# A minibinder at an arginine-rich site on cytidine deaminase

An arginine projects from a helix of bacterial cytidine deaminase, with a leucine beside it and more arginines nearby. Here an 89-residue minibinder meets that surface. All structures and outcomes below are model predictions, untested by experiment.

Target sequence: MSDDTARHAIEPGTGPGATTPWPDGAQVQVLLQAAAAARLRAHAPYSRFRVGAALLDEQGRVHAGCNVENAAYPQGVCAEAGAISAMVLAGGSQIRAVLVLGAGTHLPTPCGGCRQKIREFAAPATPILLADAQQGLRARFTLEQLLPHSFGPDHLVAP

Starting binder: GKISLKEIKEKLDEISEDYFKKGEDFELNTYQFIKENVFKDEKLRKKFSNKLDEKMYYVDYNKSEKEVRKQLKELIDEIIEMLKEFLGL

Predicted structure:
């Protein structure tokens, strides 16, 4: 089946000649550990699915977040949004890579809203790394693969 | 040779201390240890890990350190019992 909608190809450095460098092995380990530490602190009593996220900013700093569920479900905050908030608070303005770490065997792809939030600060070629606690790194995507033809800040610039 | 249940428990206790002293993820490190050192058959490892996921969730890391230590000690005891059953020991 060549039309599988899931992205499961996992090869470091396989991005398409990207202008945004893929994180090296040491950077991946730092991102993984930051996401891992954040994940355990998640507030997820309703889904019981803890997620941590870490991102690398343009200054080489790592910021982390975890999901925070809410009894009013639409008011929850995903881990990626938390990490972005931490980055902006610290003065970062560009995402160079994101790692999302979930539990269990399901691939922890960002929800659509979080993909859009990442897009605000990231180029389409930006690597999005997905890991789970059982298997470690599971998949790599570019932001463009996860959010094709996305609306971004460049669309608000007058022609 | 085969790693003993005693050695596994000692390593899991060490992984638990690394969470408290270094902030390392107990669950990630436990799954990595099990994958590398306990199971050679990936199908069996996946079955074990899936059952362990059900128990991993019940640790509430937002409690006091004393309570989290108690929870992890109990979880480690459960992991050892599950391994006895799963490995026929």
């Amino acid at each position: 089946m060549s039309d599988d909608t899931a992205r499961h190809a996992i090869e470091p450095g396989t991005g398409p000649g990207a202008t945004t460098p893929w994180p090296d092995g040491a950077q991946v380990q730092v991102l993984l550990q930051a996401a891992a530490a954040a994940r355990l602190r998640a507030h997820a009593p309703y889904s019981r699915f803890r997620v941590g996220a870490a991102l690398l900013d343009e200054q080489g700093r790592v910021h982390a977040g975890c999901n925070v569920e809410n009894a009013a479900y639409p008011q929850g905050v995903c881990a990626e949004a938390g990490a972005i908030s931490a980055m902006v608070l610290a003065g970062g303005s560009q995402i160079r890579a994101v790692l999302v770490l979930g539990a269990g065997t399901h691939l922890p792809t960002p929800c659509g809203g979080c993909r859009q939030k990442i897009r605000e600060f990231a180029a389409p070629a930006t690597p999005i790394l997905l890991a789970d606690a059982q298997q470690g790194l599971r998949a790599r995507f570019t932001l463009e693969q996860l959010l094709p033809h996305s609306f971004g800040p460049d669309h608000l610039v007058a022609p | 040779g085969k790693i003993s249940l005693k050695e596994i428990k000692e390593k899991l206790d060490e992984i638990s201390e690394d969470y408290f002293k270094k902030g390392e993820d107990f669950e990630l490190n436990t799954y990595q240890f099990i994958k590398e050192n306990v199971f050679k058959d990936e199908k069996l490892r996946k079955k074990f890990s899936n059952k362990l996921d059900e128990k991993m969730y019940y640790v509430d890391y937002n409690k006091s350190e004393k309570e989290v230590r108690k929870q992890l000690k109990e979880l480690i005891d459960e992991i050892i019992e599950m391994l006895k059953e799963f490995l026929g020991l």

Each variant is compared with the reference, the best design so far. Swaps are always in the binder, and the residues they contact belong to the target.

## The binder's acidic patch

D25W replaces a loop aspartate that forms a salt bridge with target R39 and rests against A36 and L40. Under this swap, predicted affinity moves downward. No reliable pose emerges, but a bulky indole may fit poorly so close to the target's helix.

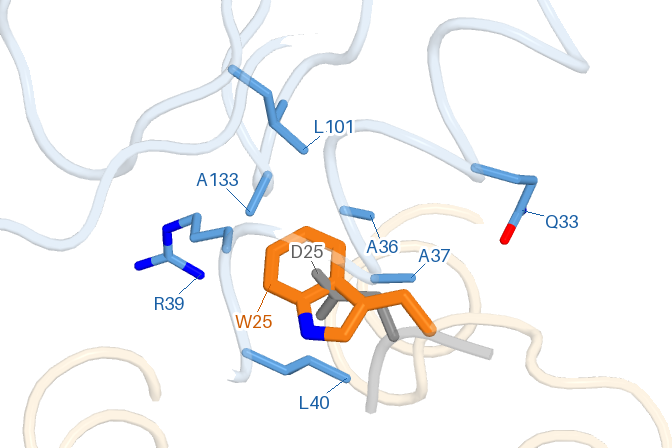
D25W near target A36, R39 and L40, with the old side chain gray, the new one orange and target residues blue. Each close-up shows one of several predicted models, with close polar atoms joined by dashes; a bond that most other predictions lack is treated as absent in the text.

E27F changes a helix 2 glutamate that pairs with target R39 and R50 and lies against L40. If it goes ahead, the reference is expected to remain the better binder. The variant has no dependable pose; presumably a neutral ring cannot replace a carboxylate between arginines.

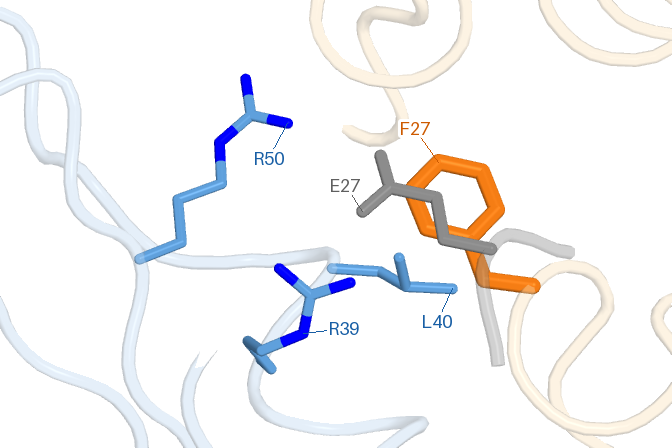
E27F with target R39, L40 and R50.

E27Q turns the same salt-bridging glutamate into its amide. Grafting it onto the reference loosens the predicted grip, again leaving the pose uncertain. Glutamine keeps the size and can still hydrogen-bond, so the negative charge is probably what matters.

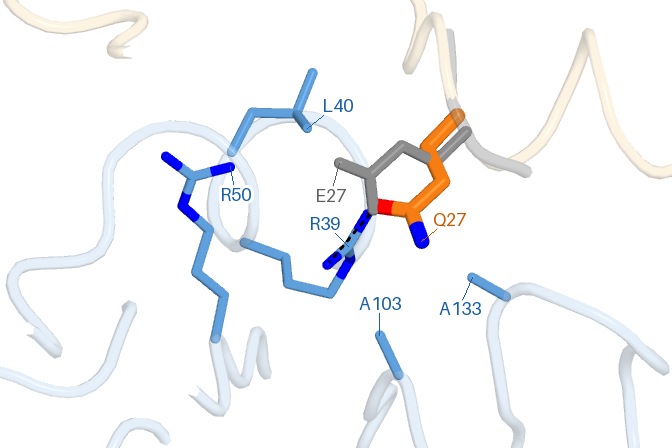
E27Q near target R39, L40 and R50.

## Helices 2 and 3

Y31F+Y57N changes two tyrosines: Y31 in helix 2 lies against target A133 and Q134, and Y57 in helix 3 against R48. This variant is the stronger predicted binder and becomes the reference. F31 keeps its packing, while N57 stays against R48 and adds hydrogen bonds to that residue's backbone and to R50. Target R39 switches its salt bridge from binder D25 to D53. The new bonds plausibly help, though this variant cannot separate the swaps.

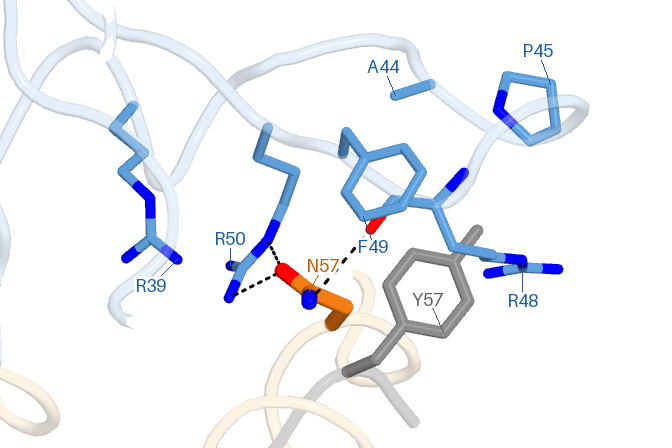
The Y57N swap near target R39, R48 and R50.

F31Q removes the ring lying against target A133 and Q134. Computed affinity drops sharply, and no trustworthy pose remains. Tyrosine and phenylalanine both pack here, which suggests that a flexible polar amide cannot substitute for a broad aromatic face.

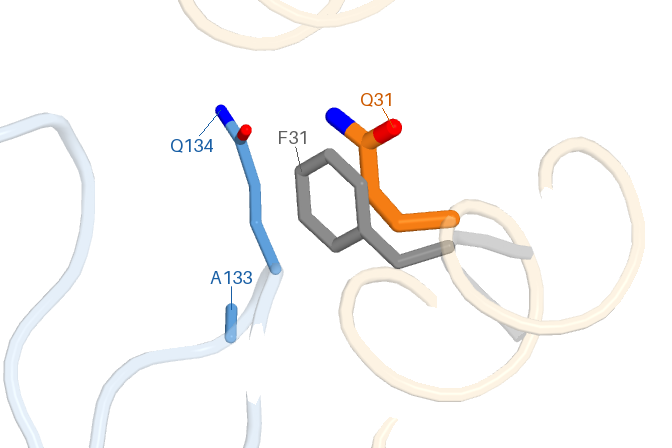
F31Q with target A133 and Q134.

E27V+R45L changes the glutamate bridging target R39 and R50, plus a helix 3 arginine that only grazes Q134. The reference is predicted to be by far the better binder, and the variant finds no convincing pose. Losing the carboxylate fits the earlier results at position 27, but R45L may contribute too.

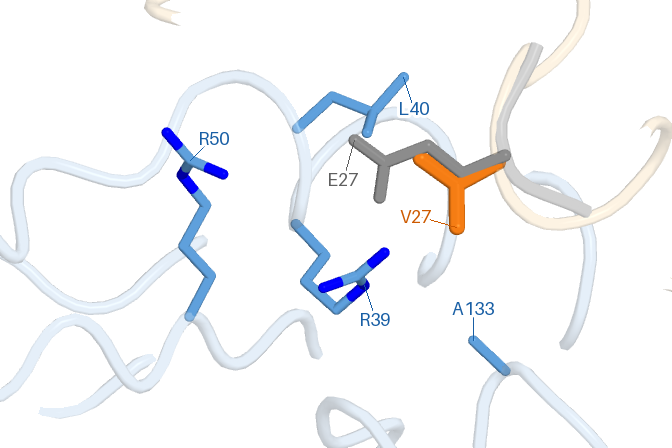
The E27V swap with target R39, L40, R50 and A133.

D53E lengthens the helix 3 aspartate now paired with target R39. The swap improves the modelled grip and joins the reference. E53 keeps the salt bridge, packs against A103 and hydrogen-bonds to Q134 and the G104 backbone, although binder S49 loses its backbone bond to Q134. The extra methylene seems to let the same charge reach more partners.

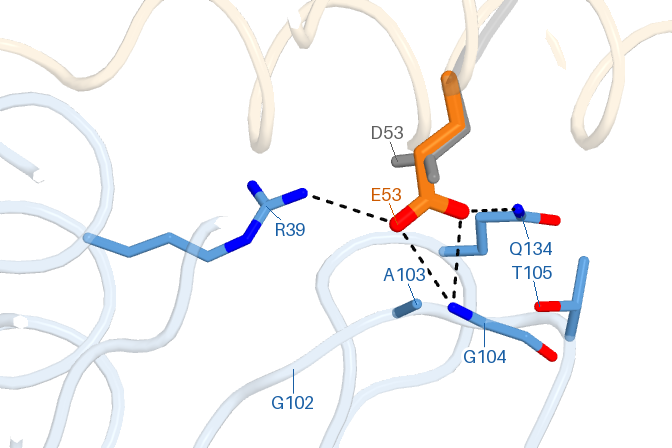
D53E near target R39, A103, G104 and Q134.

## Helix 3 and the following loop

V59Y enlarges a loop valine that only brushes target R50. This variant is the weaker predicted binder. The tyrosine makes just as little contact, so the interface does not explain the loss.

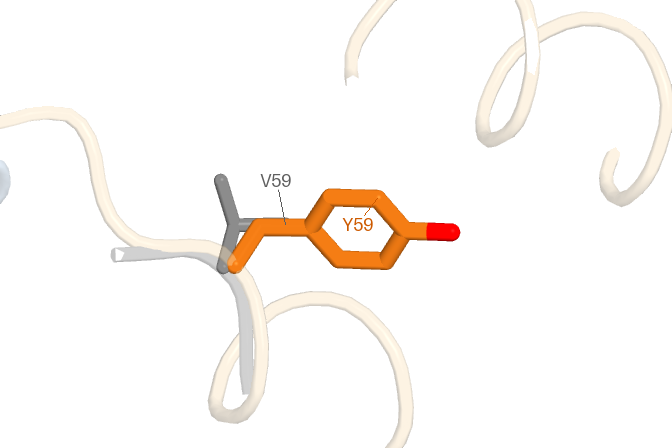
V59Y, with no target residue close enough to be drawn.

S49Y+N57S changes a helix 3 serine resting on target Q134 and the asparagine bonded to R48 and R50. Under these swaps, predicted affinity falls. Y49 still touches Q134; S57 packs against R48 and bonds to it through the backbone, but loses R50. Binder E53 also loses its salt bridge with R39. Serine may be too short, though either swap could be responsible.

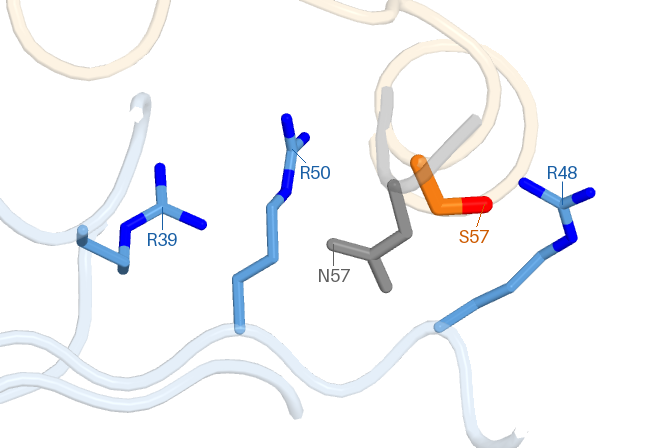
The N57S swap with target R39, R48 and R50.

N57Y restores the original tyrosine in place of the amide bonded to target R48 and R50. The reference is expected to outperform it by a wide margin. Y57 merely packs against R48, and binder E53 loses its salt bridge with R39; new hydrogen bonds from binder Y58 and V59 apparently do not compensate. This isolates position 57 and suggests that asparagine contributed to the earlier paired gain.

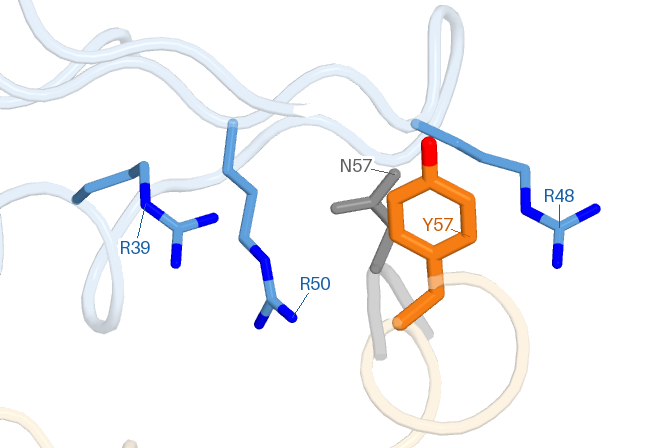
N57Y with target R39, R48 and R50.

## Around target L40

Y19V shrinks a helix 1 tyrosine that now scarcely reaches target L40. Grafting it onto the reference greatly loosens the predicted grip. V19 has no lasting target contact, and the salt bridge from binder E53 to R39 disappears again. So little direct contact hardly explains the loss; perhaps the ring supports the binder's own fold.

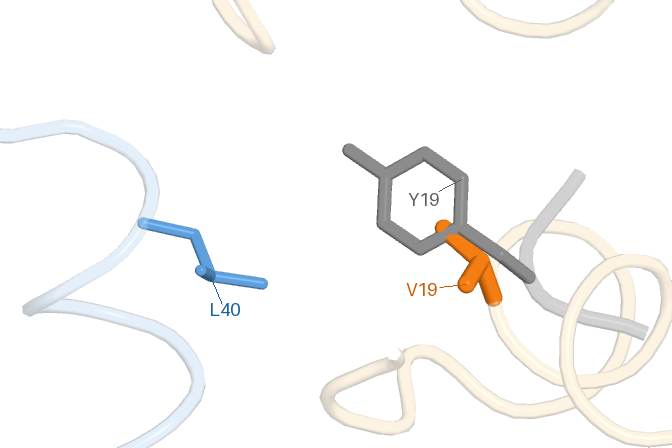
Y19V with target L40.

Y61F removes the hydroxyl from a loop tyrosine lying against target L40. The result is a weaker binder in the model. F61 still meets L40, but binder E27 loses its salt bridge with R50 and L28 leaves L32, while D25 and E27 pick up other contacts. The hydroxyl may help position its neighbors indirectly.

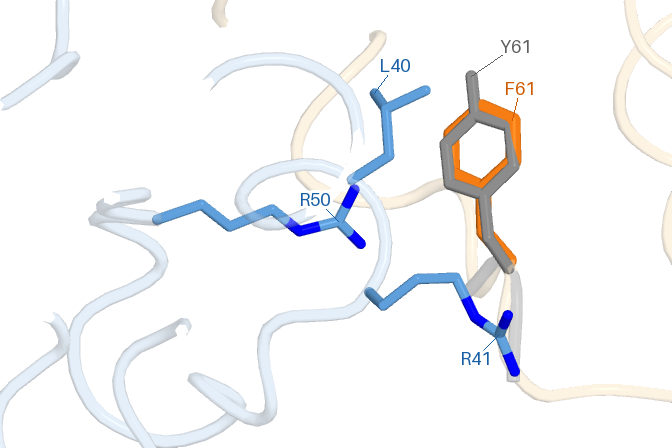
Y61F with target L40, R41 and R50.

D25N neutralizes the loop aspartate, which in this reference touches target L40 but no longer pairs with R39. Predicted affinity moves upward, and the swap is kept. N25 hydrogen-bonds to the A36 backbone, while binder M56 loses a backbone bond to R50. An amide can donate to a backbone carbonyl, as a carboxylate cannot, and it avoids tryptophan's bulk, which may explain both results here.

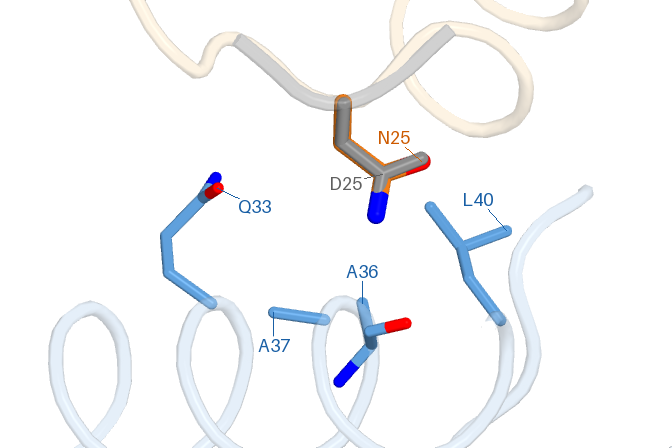
D25N near target A36, A37 and L40.

## Beside target A133 and Q134

S49D puts a charge on the serine position resting against target Q134. The variant is expected to roughly match the reference, which stays unchanged. D49 makes the same contact and finds no charged partner, so it seems to add little.

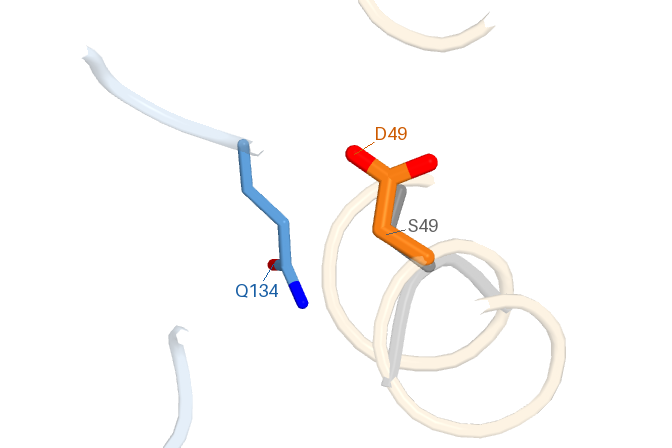
S49D with target Q134.

L28M replaces a helix 2 leucine nestled against target L32, A36 and A133. The modelled grip is essentially unchanged, so leucine stays. M28 meets the same residues, and binder M56 regains its backbone bond to R50. This nonpolar patch appears to accept either side chain.

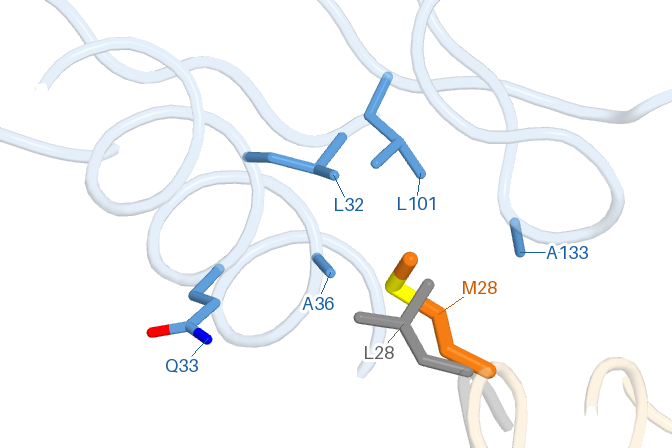
L28M near target L32, A36 and A133.

## The whole interface

The best design carries D25N+Y31F+D53E+Y57N. It is predicted to bind far better than the start, with a confidently modelled interface.

Final binder: GKISLKEIKEKLDEISEDYFKKGENFELNTFQFIKENVFKDEKLRKKFSNKLEEKMNYVDYNKSEKEVRKQLKELIDEIIEMLKEFLGL

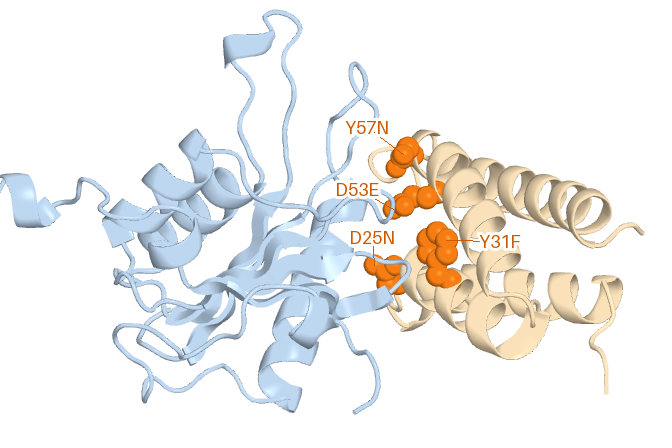
The final complex, with the target pale blue, the binder pale orange and side chains that differ from the start as orange spheres.

The predictions favor glutamates at binder positions 27 and 53: the first bridges target R39 and R50, and the second reaches R39, G104 and Q134. They favor asparagine where target backbone is available, at 25 for A36 and at 57 for R48, with R50 alongside. Position 31 appears to need an aromatic ring against A133 and Q134, while 28 accepts leucine or methionine. Binder N50 and N62 add hydrogen bonds to target Q134 and R41, though neither is varied here.

The predictions argue against neutralizing binder E27, making position 31 a polar amide, or placing large rings at 25, 57 or 59. They also favor keeping the tyrosines at 19 and 61, whose value seems to exceed their direct contact with target L40.